Changes to a nanobody against the UPF0102 protein A2W19_15135

The target, bacterial UPF0102 protein A2W19_15135: MSNESSKELGESGEKCAAAFLNEKSFDILKRNFRYGRSGEIDIIAKRNNLIVFVEVKNRTSDRFGGALYSISSKKKRNLKLAAKAFLSFHPEYNRPDYTFRFDLISITDNTVEWIEDIVR

The starting nanobody, numbered sequentially along its chain: EVQLVESGGGVVQPGGSLRLSCVASRIISDDNIMAWYRQTPGNQRDWLATIFPGNIVAYADSVKGRFTVSRDNAKNTVYLQMNSLRPEDTALYYCRDSNNKYWGQGTLVTVSS

Backbone model:
Amino acid sequence: MSNESSKELGESGEKCAAAFLNEKSFDILKRNFRYGRSGEIDIIAKRNNLIVFVEVKNRTSDRFGGALYSISSKKKRNLKLAAKAFLSFHPEYNRPDYTFRFDLISITDNTVEWIEDIVR
Amino acid sequence: EVQLVESGGGVVQPGGSLRLSCVASRIISDDNIMAWYRQTPGNQRDWLATIFPGNIVAYADSVKGRFTVSRDNAKNTVYLQMNSLRPEDTALYYCRDSNNKYWGQGTLVTVSS
């Protein structure tokens, strides 16, 4: 059993998620992007004309049986604000030919699950 | 320079099982990200499974529940256990060291009656 701290577990999960995205042919643009009080986007990645803003959750055990992770309305709002800030700093991506999506990568019981389009 | 050698391929009937092995020429540690792909003629290589540090795993939807990736670092070996094989699983199977972007030469799996 790993004796990692919560901080180390979070960093390990983000490294794994970034590597998983690379396996799906994404390039990592930014990790741990934060702007003001909007919160943080764990990974921002790009594949062709698609930019994904990714939330990473690392769950070692789910006492509720591994149900799908749901994101609160407040968290969704904060993700949108952080993404808007990112695009304001990167006008090269803030163009009509780019598509933007918010995704979740959950690591539950040592298995990666990728849930696309979690914010509408 | 890393060399990856796949083995364990062969001919098997539908519903059968095979275990593929991928042996690396140098030590594989827990920091290595190792993956399995397959390819049919005229198509790009399809990702199947990856094993990450801490033995975290990811699977393509097409093989979830049928294929299992694992590793034995003491033997410098990564495995792909393939169960409930189907004719569409017929392909050349490749091992990949994703950290260093090395590929093996592949091992052929044929699933036919």

All structures and binding outcomes here were computed, and none was measured.

The first variant was Ile33→Val + Thr50→Lys + Val57→Gln. The binder's Ile33 and Thr50 had grazed the target's Ala19 and Glu23, respectively, while Val57, in CDR2, made backbone hydrogen bonds to Asn110 and Val112 and lay against Thr111. The variant was predicted to bind far more loosely than the start, with no reliable pose. Lysine might have paired with Glu23, but perhaps lacked room.

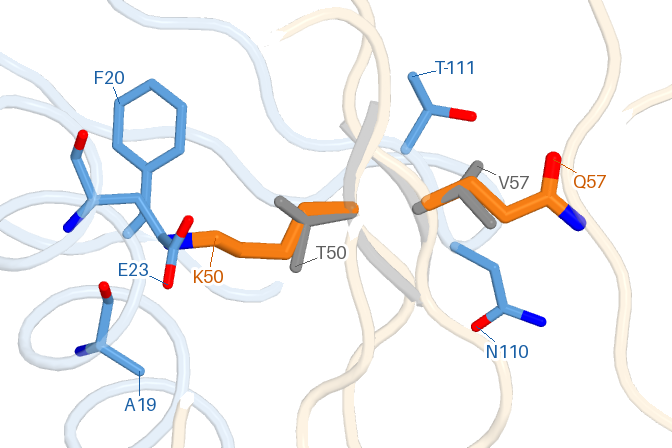
Val57→Gln and Thr50→Lys overlaid on the earlier pose near target Ala19, Phe20, Glu23, Asn110 and Thr111, with old side chains gray, new ones orange and target residues blue. Here and below, any dashes link polar atoms that lie close in one sampled model; the text counts only contacts that most of the models share.

In Ile56→Trp + Ser98→Lys, the CDR2 isoleucine had nestled against the target's Cys16, Ile107 and Asn110, and the CDR3 serine had hydrogen-bonded to Glu23. The modelled interface was much worse, and its geometry uncertain. Tryptophan may have been too bulky for that niche, though the lysine could also have been responsible.

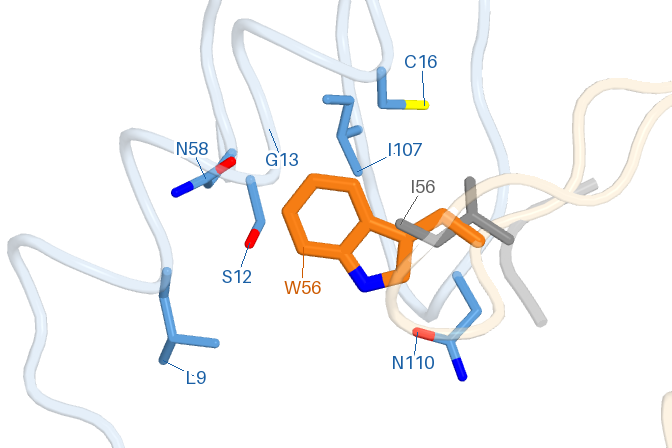
Ile56→Trp with target Cys16, Ile107 and Asn110.

Ala58→Ser + Ser98→His replaced an alanine resting on the target's Phe20 and Val112, along with the serine bonded to Glu23. This was a far weaker predicted binder than the start and found no convincing placement. A hydroxyl plausibly suited that greasy patch less than a plain methyl.

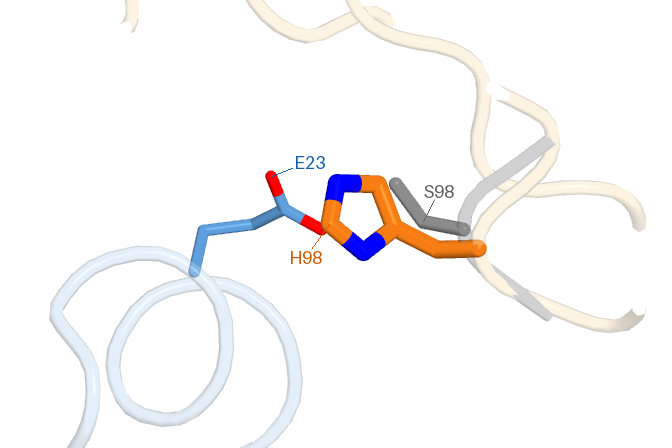
Ser98→His overlaid on the earlier pose beside target Glu23.

Next came Ile33→Phe + Phe52→Ile + Val57→His. The binder's Phe52 had covered Cys16, Ala19 and Phe20 on the target's helix, Ile33 had brushed Ala19, and Val57 had paired with the target's backbone. The prediction was a large impairment. Without a trustworthy pose, the three changes could not be told apart.

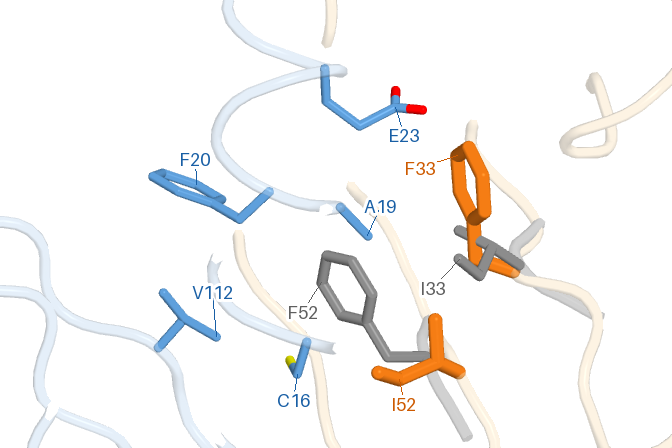
Phe52→Ile and Ile33→Phe overlaid on the earlier pose near target Cys16, Ala19, Phe20 and Glu23.

Ile33→Val + Arg96→Lys trimmed the CDR1 residue beside the target's Ala19 and replaced a CDR3 arginine that had no steady contact. It was predicted to stabilize the complex and became the best design so far. Val33 lightly touched Ala19 and Glu23, and Lys96 formed a salt bridge with Glu23. That charge pair was a plausible contributor, although neither change was tested alone.

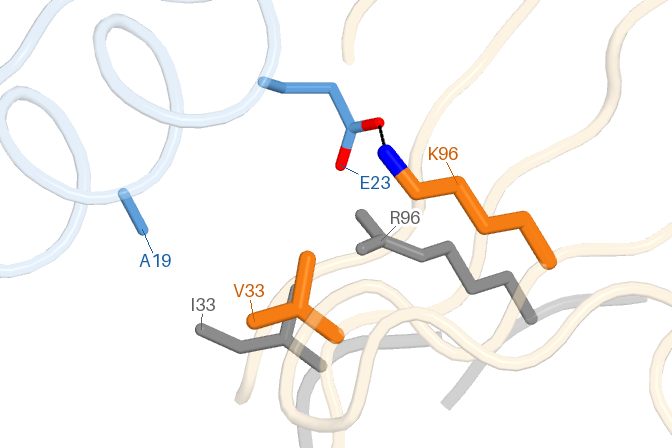
Ile33→Val and Arg96→Lys with target Ala19 and Glu23.

On that design, Val57→Tyr + Ser98→Arg altered the residue backbone-bonded to the target's Asn110 and Val112 and the serine at Glu23. Predicted binding was looser. Tyr57 kept the backbone bonds and leaned on Asn110, Arg98 made a salt bridge to Glu23, and the binder's Trp47 also met Glu23. However, Lys96 lost its bridge, Phe52 lost the target's Phe20, and Ile56 lost Asn110. The arginine seemed to displace one charge pair with another, while packing suffered.

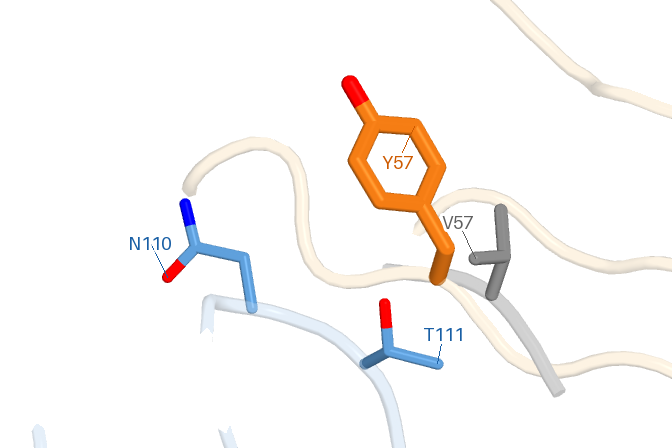
Val57→Tyr with target Asn110 and Thr111.

Phe52→Val + Val57→Tyr + Ala58→Leu changed the binder's contacts with the helix at Cys16, Ala19 and Phe20, the backbone at Asn110 and Val112, and the Phe20–Val112 patch, respectively. The computed interface was far worse, with no dependable pose. Tyr57 had already been accommodated once, so suspicion fell on a valine too short or a leucine too large.

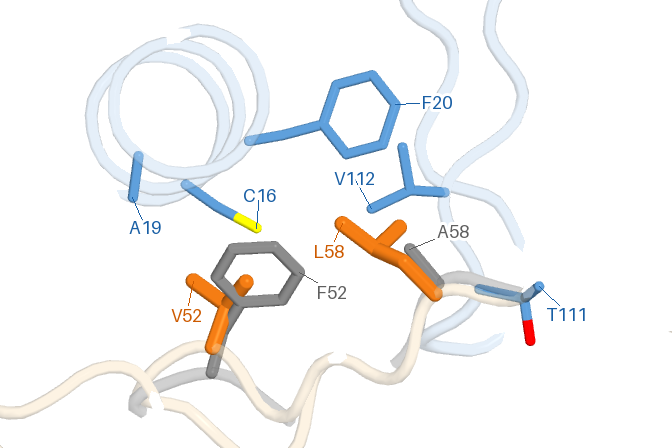
Phe52→Val and Ala58→Leu overlaid on the earlier pose near target Cys16, Ala19, Phe20 and Val112.

In Asn55→Leu + Ala58→Ile + Ser98→Ala, the old residues had skimmed the target's Asn110, sat on Phe20 and Val112, and hydrogen-bonded to Glu23, in that order. The variant was expected to be much weaker than the best design so far and could not be placed reliably. Alanine had no hydroxyl to offer Glu23, and isoleucine may have crowded Phe20.

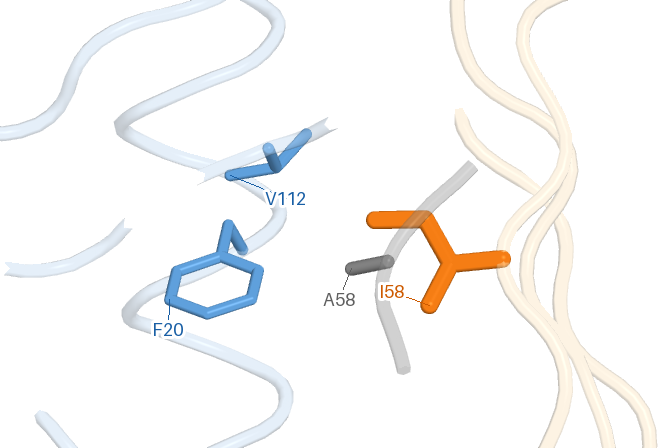
Ala58→Ile with target Phe20 and Val112.

Asn55→Ile + Ile56→Thr + Ala58→Met fell within CDR2, where Asn55 had grazed the target's Asn110, Ile56 had met Cys16, Ile107 and Asn110, and Ala58 had met Phe20 and Val112. A severe impairment was predicted, and the pose was unresolved. Threonine offered less nonpolar surface, and methionine probably needed more room than there was.

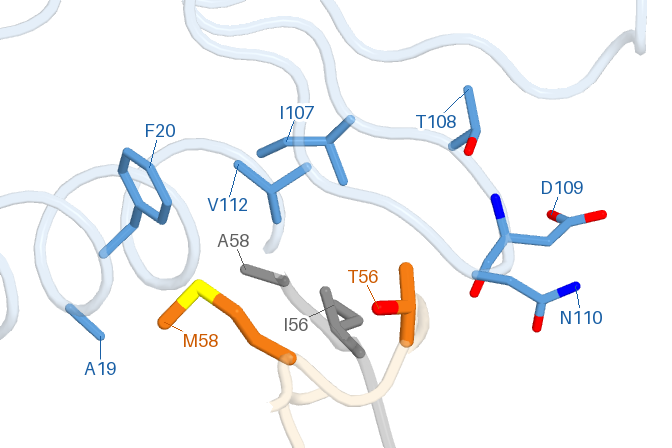
Ile56→Thr and Ala58→Met with target Phe20, Ile107, Asn110 and Val112.

Phe52→Ile + Ile56→Leu exchanged the two binder side chains that shared the target's Cys16, one extending to Ala19 and Phe20, the other to Ile107 and Asn110. The modelled complex was greatly destabilized, leaving no credible pose. Both replacements were hydrophobic, which suggested that shape mattered at one or both positions.

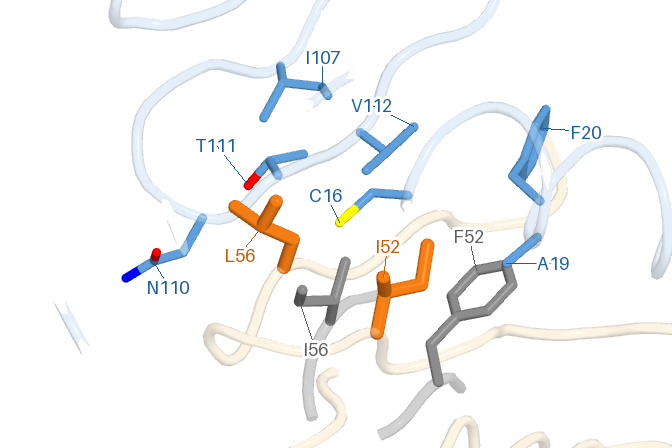
Ile56→Leu and Phe52→Ile with target Cys16, Ala19, Phe20, Ile107 and Asn110.

Ala35→Leu + Thr50→Asp changed two binder residues at the fringe of the target's Glu23. Binding was predicted to be far looser, with no settled arrangement. Aspartate could have repelled the glutamate, and leucine could have crowded it.

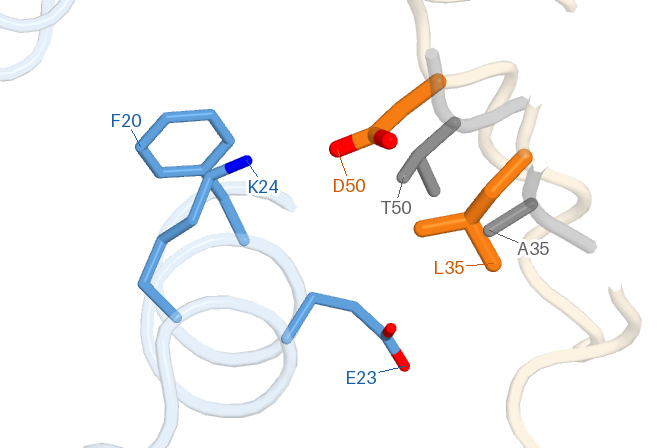
Thr50→Asp and Ala35→Leu with target Phe20, Glu23 and Lys24.

Phe52→Pro + Ala58→Pro replaced the ring lying on the target's Cys16, Ala19 and Phe20 and the methyl on Phe20 and Val112. The predicted interface was much worse and poorly defined. Proline restricts the backbone and lacks an amide hydrogen, so it may have distorted CDR2.

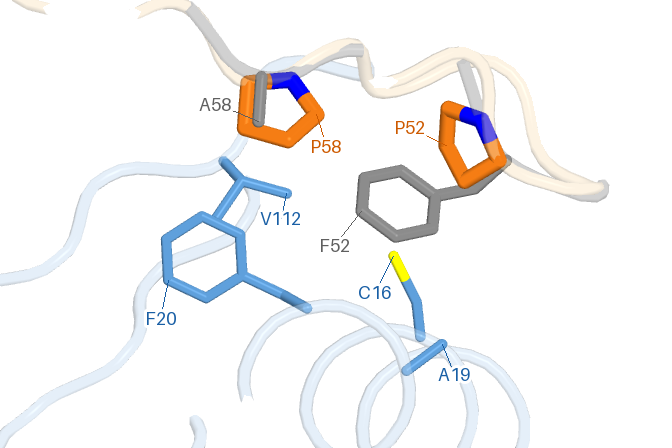
Phe52→Pro and Ala58→Pro overlaid on the earlier pose near target Cys16, Ala19, Phe20 and Val112.

In Ala35→Leu + Gly54→Arg + Asn55→Ser, the alanine had only just reached the target's Glu23, and the other two Asn110. This was a far weaker computed binder than the best design so far, without a secure pose. Such slight contacts did not explain the loss, though the CDR2 turn may have needed glycine's flexibility.

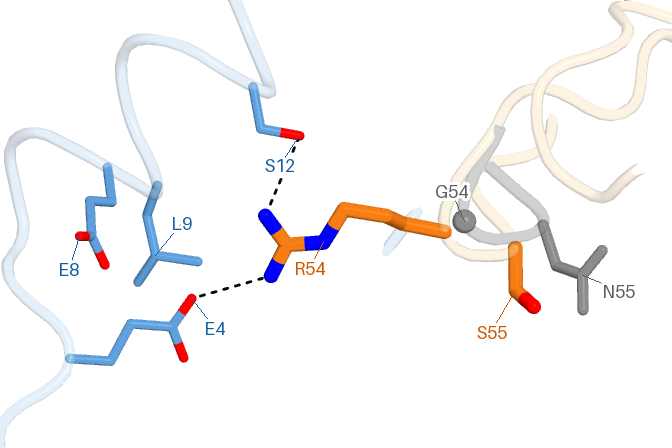
Gly54→Arg and Asn55→Ser with target Glu4, Glu8, Leu9 and Ser12.

Phe52→Leu + Val57→Thr + Lys96→Arg altered the packing on the target's Cys16, Ala19 and Phe20, the residue backbone-bonded to Asn110 and Val112, and the salt bridge to Glu23. The prediction was an improvement, and all three changes were carried forward. Leu52 and Thr57 preserved their predecessors' contacts, while Arg96 only brushed Glu23. The binder's Trp47 now pressed on Glu23, and its Pro53 on Cys16. Leucine may have let the binder settle closer to the helix, outweighing the lost bridge.

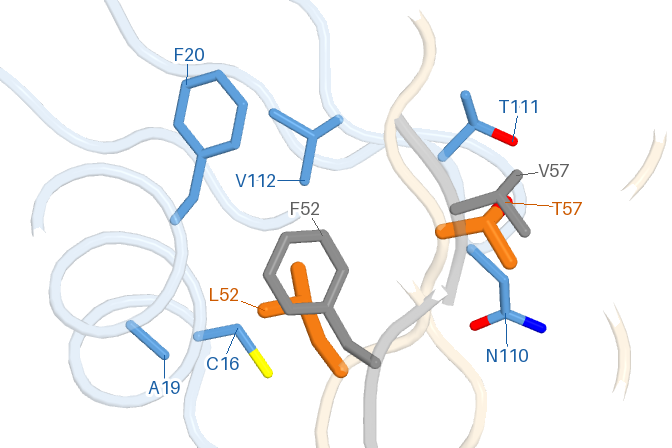
Phe52→Leu and Val57→Thr with target Cys16, Ala19, Phe20, Asn110, Thr111 and Val112.

Leu52→Phe + Arg96→Pro then replaced the leucine on the target's Cys16, Ala19 and Phe20 and the arginine near Glu23. It was predicted to destabilize the complex severely, and no reliable pose emerged. Phenylalanine had been accommodated in earlier designs, so proline distorting the base of CDR3 was the likelier cause.

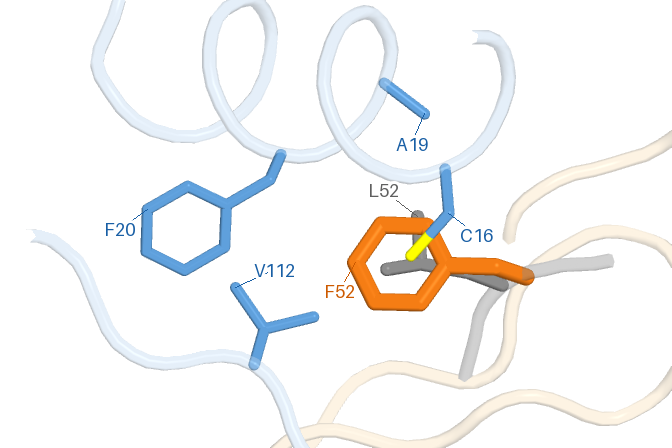
Leu52→Phe with target Cys16, Ala19, Phe20 and Val112.

In Asp31→Glu + Asn32→Ser + Arg96→Lys, the CDR1 aspartate had scarcely reached the target's Lys15, the asparagine had no steady contact, and the arginine had grazed Glu23. The variant was predicted to bind more tightly and became the best design so far. Glu31 formed a salt bridge with Lys15, presumably through its extra methylene, and Lys96 regained the bridge to Glu23. Ser32 stayed clear of the target. Either charge pair could have helped.

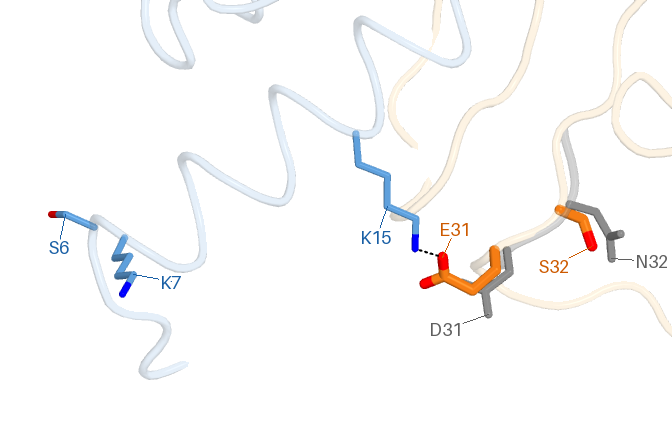
Asp31→Glu and Asn32→Ser with target Ser6, Lys7 and Lys15.

Ser29→Asn + Val33→Ile + Lys96→Arg changed a CDR1 serine with no steady contact, the valine brushing the target's Ala19 and Glu23, and the lysine bridged to Glu23. The modelled interface was worse. Asn29 made no lasting contact, Ile33 touched the same residues as valine, and Arg96 kept the salt bridge, so the contacts did not account for the decline.

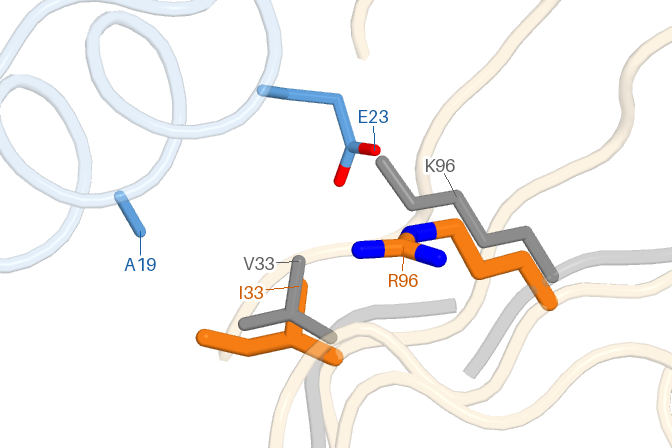
Val33→Ile and Lys96→Arg with target Ala19 and Glu23.

The best design overall therefore carried Asp31→Glu + Asn32→Ser + Ile33→Val + Phe52→Leu + Val57→Thr + Arg96→Lys. It had a confidently modelled interface and was predicted to bind far better than the start.

Its sequence: EVQLVESGGGVVQPGGSLRLSCVASRIISDESVMAWYRQTPGNQRDWLATILPGNITAYADSVKGRFTVSRDNAKNTVYLQMNSLRPEDTALYYCKDSNNKYWGQGTLVTVSS

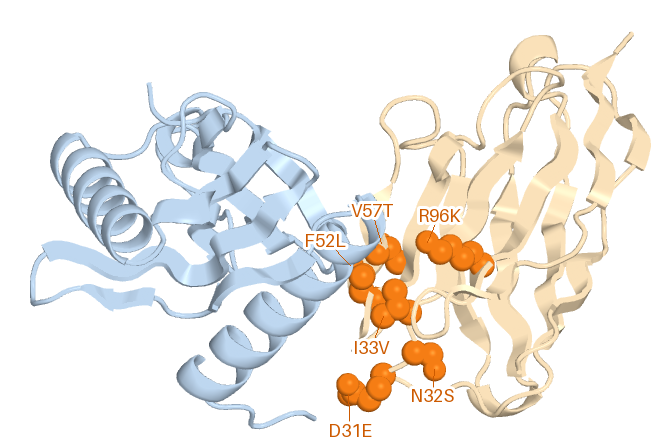
The final complex, with the target pale blue, the binder pale orange and side chains that differ from the start as orange spheres.

For this target, the predictions favored a closely fitted nonpolar core from CDR2: Leu52 on the target's Ala19 and Phe20, Pro53 on Lys15 and Cys16, Ile56 on Cys16, Ile107 and Asn110, and a small Ala58 on Phe20 and Val112, with framework Trp47 also covering Phe20. Binder position 57 bonded to Asn110 and Val112 through its backbone, and threonine or valine suited it. Around that core they favored complementary charges, with binder Glu31 reaching the target's Lys15 and binder Lys96 meeting Glu23, which also took hydrogen bonds from Tyr37 and Ser98.

The predictions disfavored every variant that replaced the binder's Ile56, Ala58 or Ser98, introduced proline, charged position 50, enlarged position 35, or put isoleucine or valine at 52. Those changes always came with others, so they are cautions about combinations. Salt bridges alone did not ensure better predicted binding, and seemed to help most when the packing around them was preserved.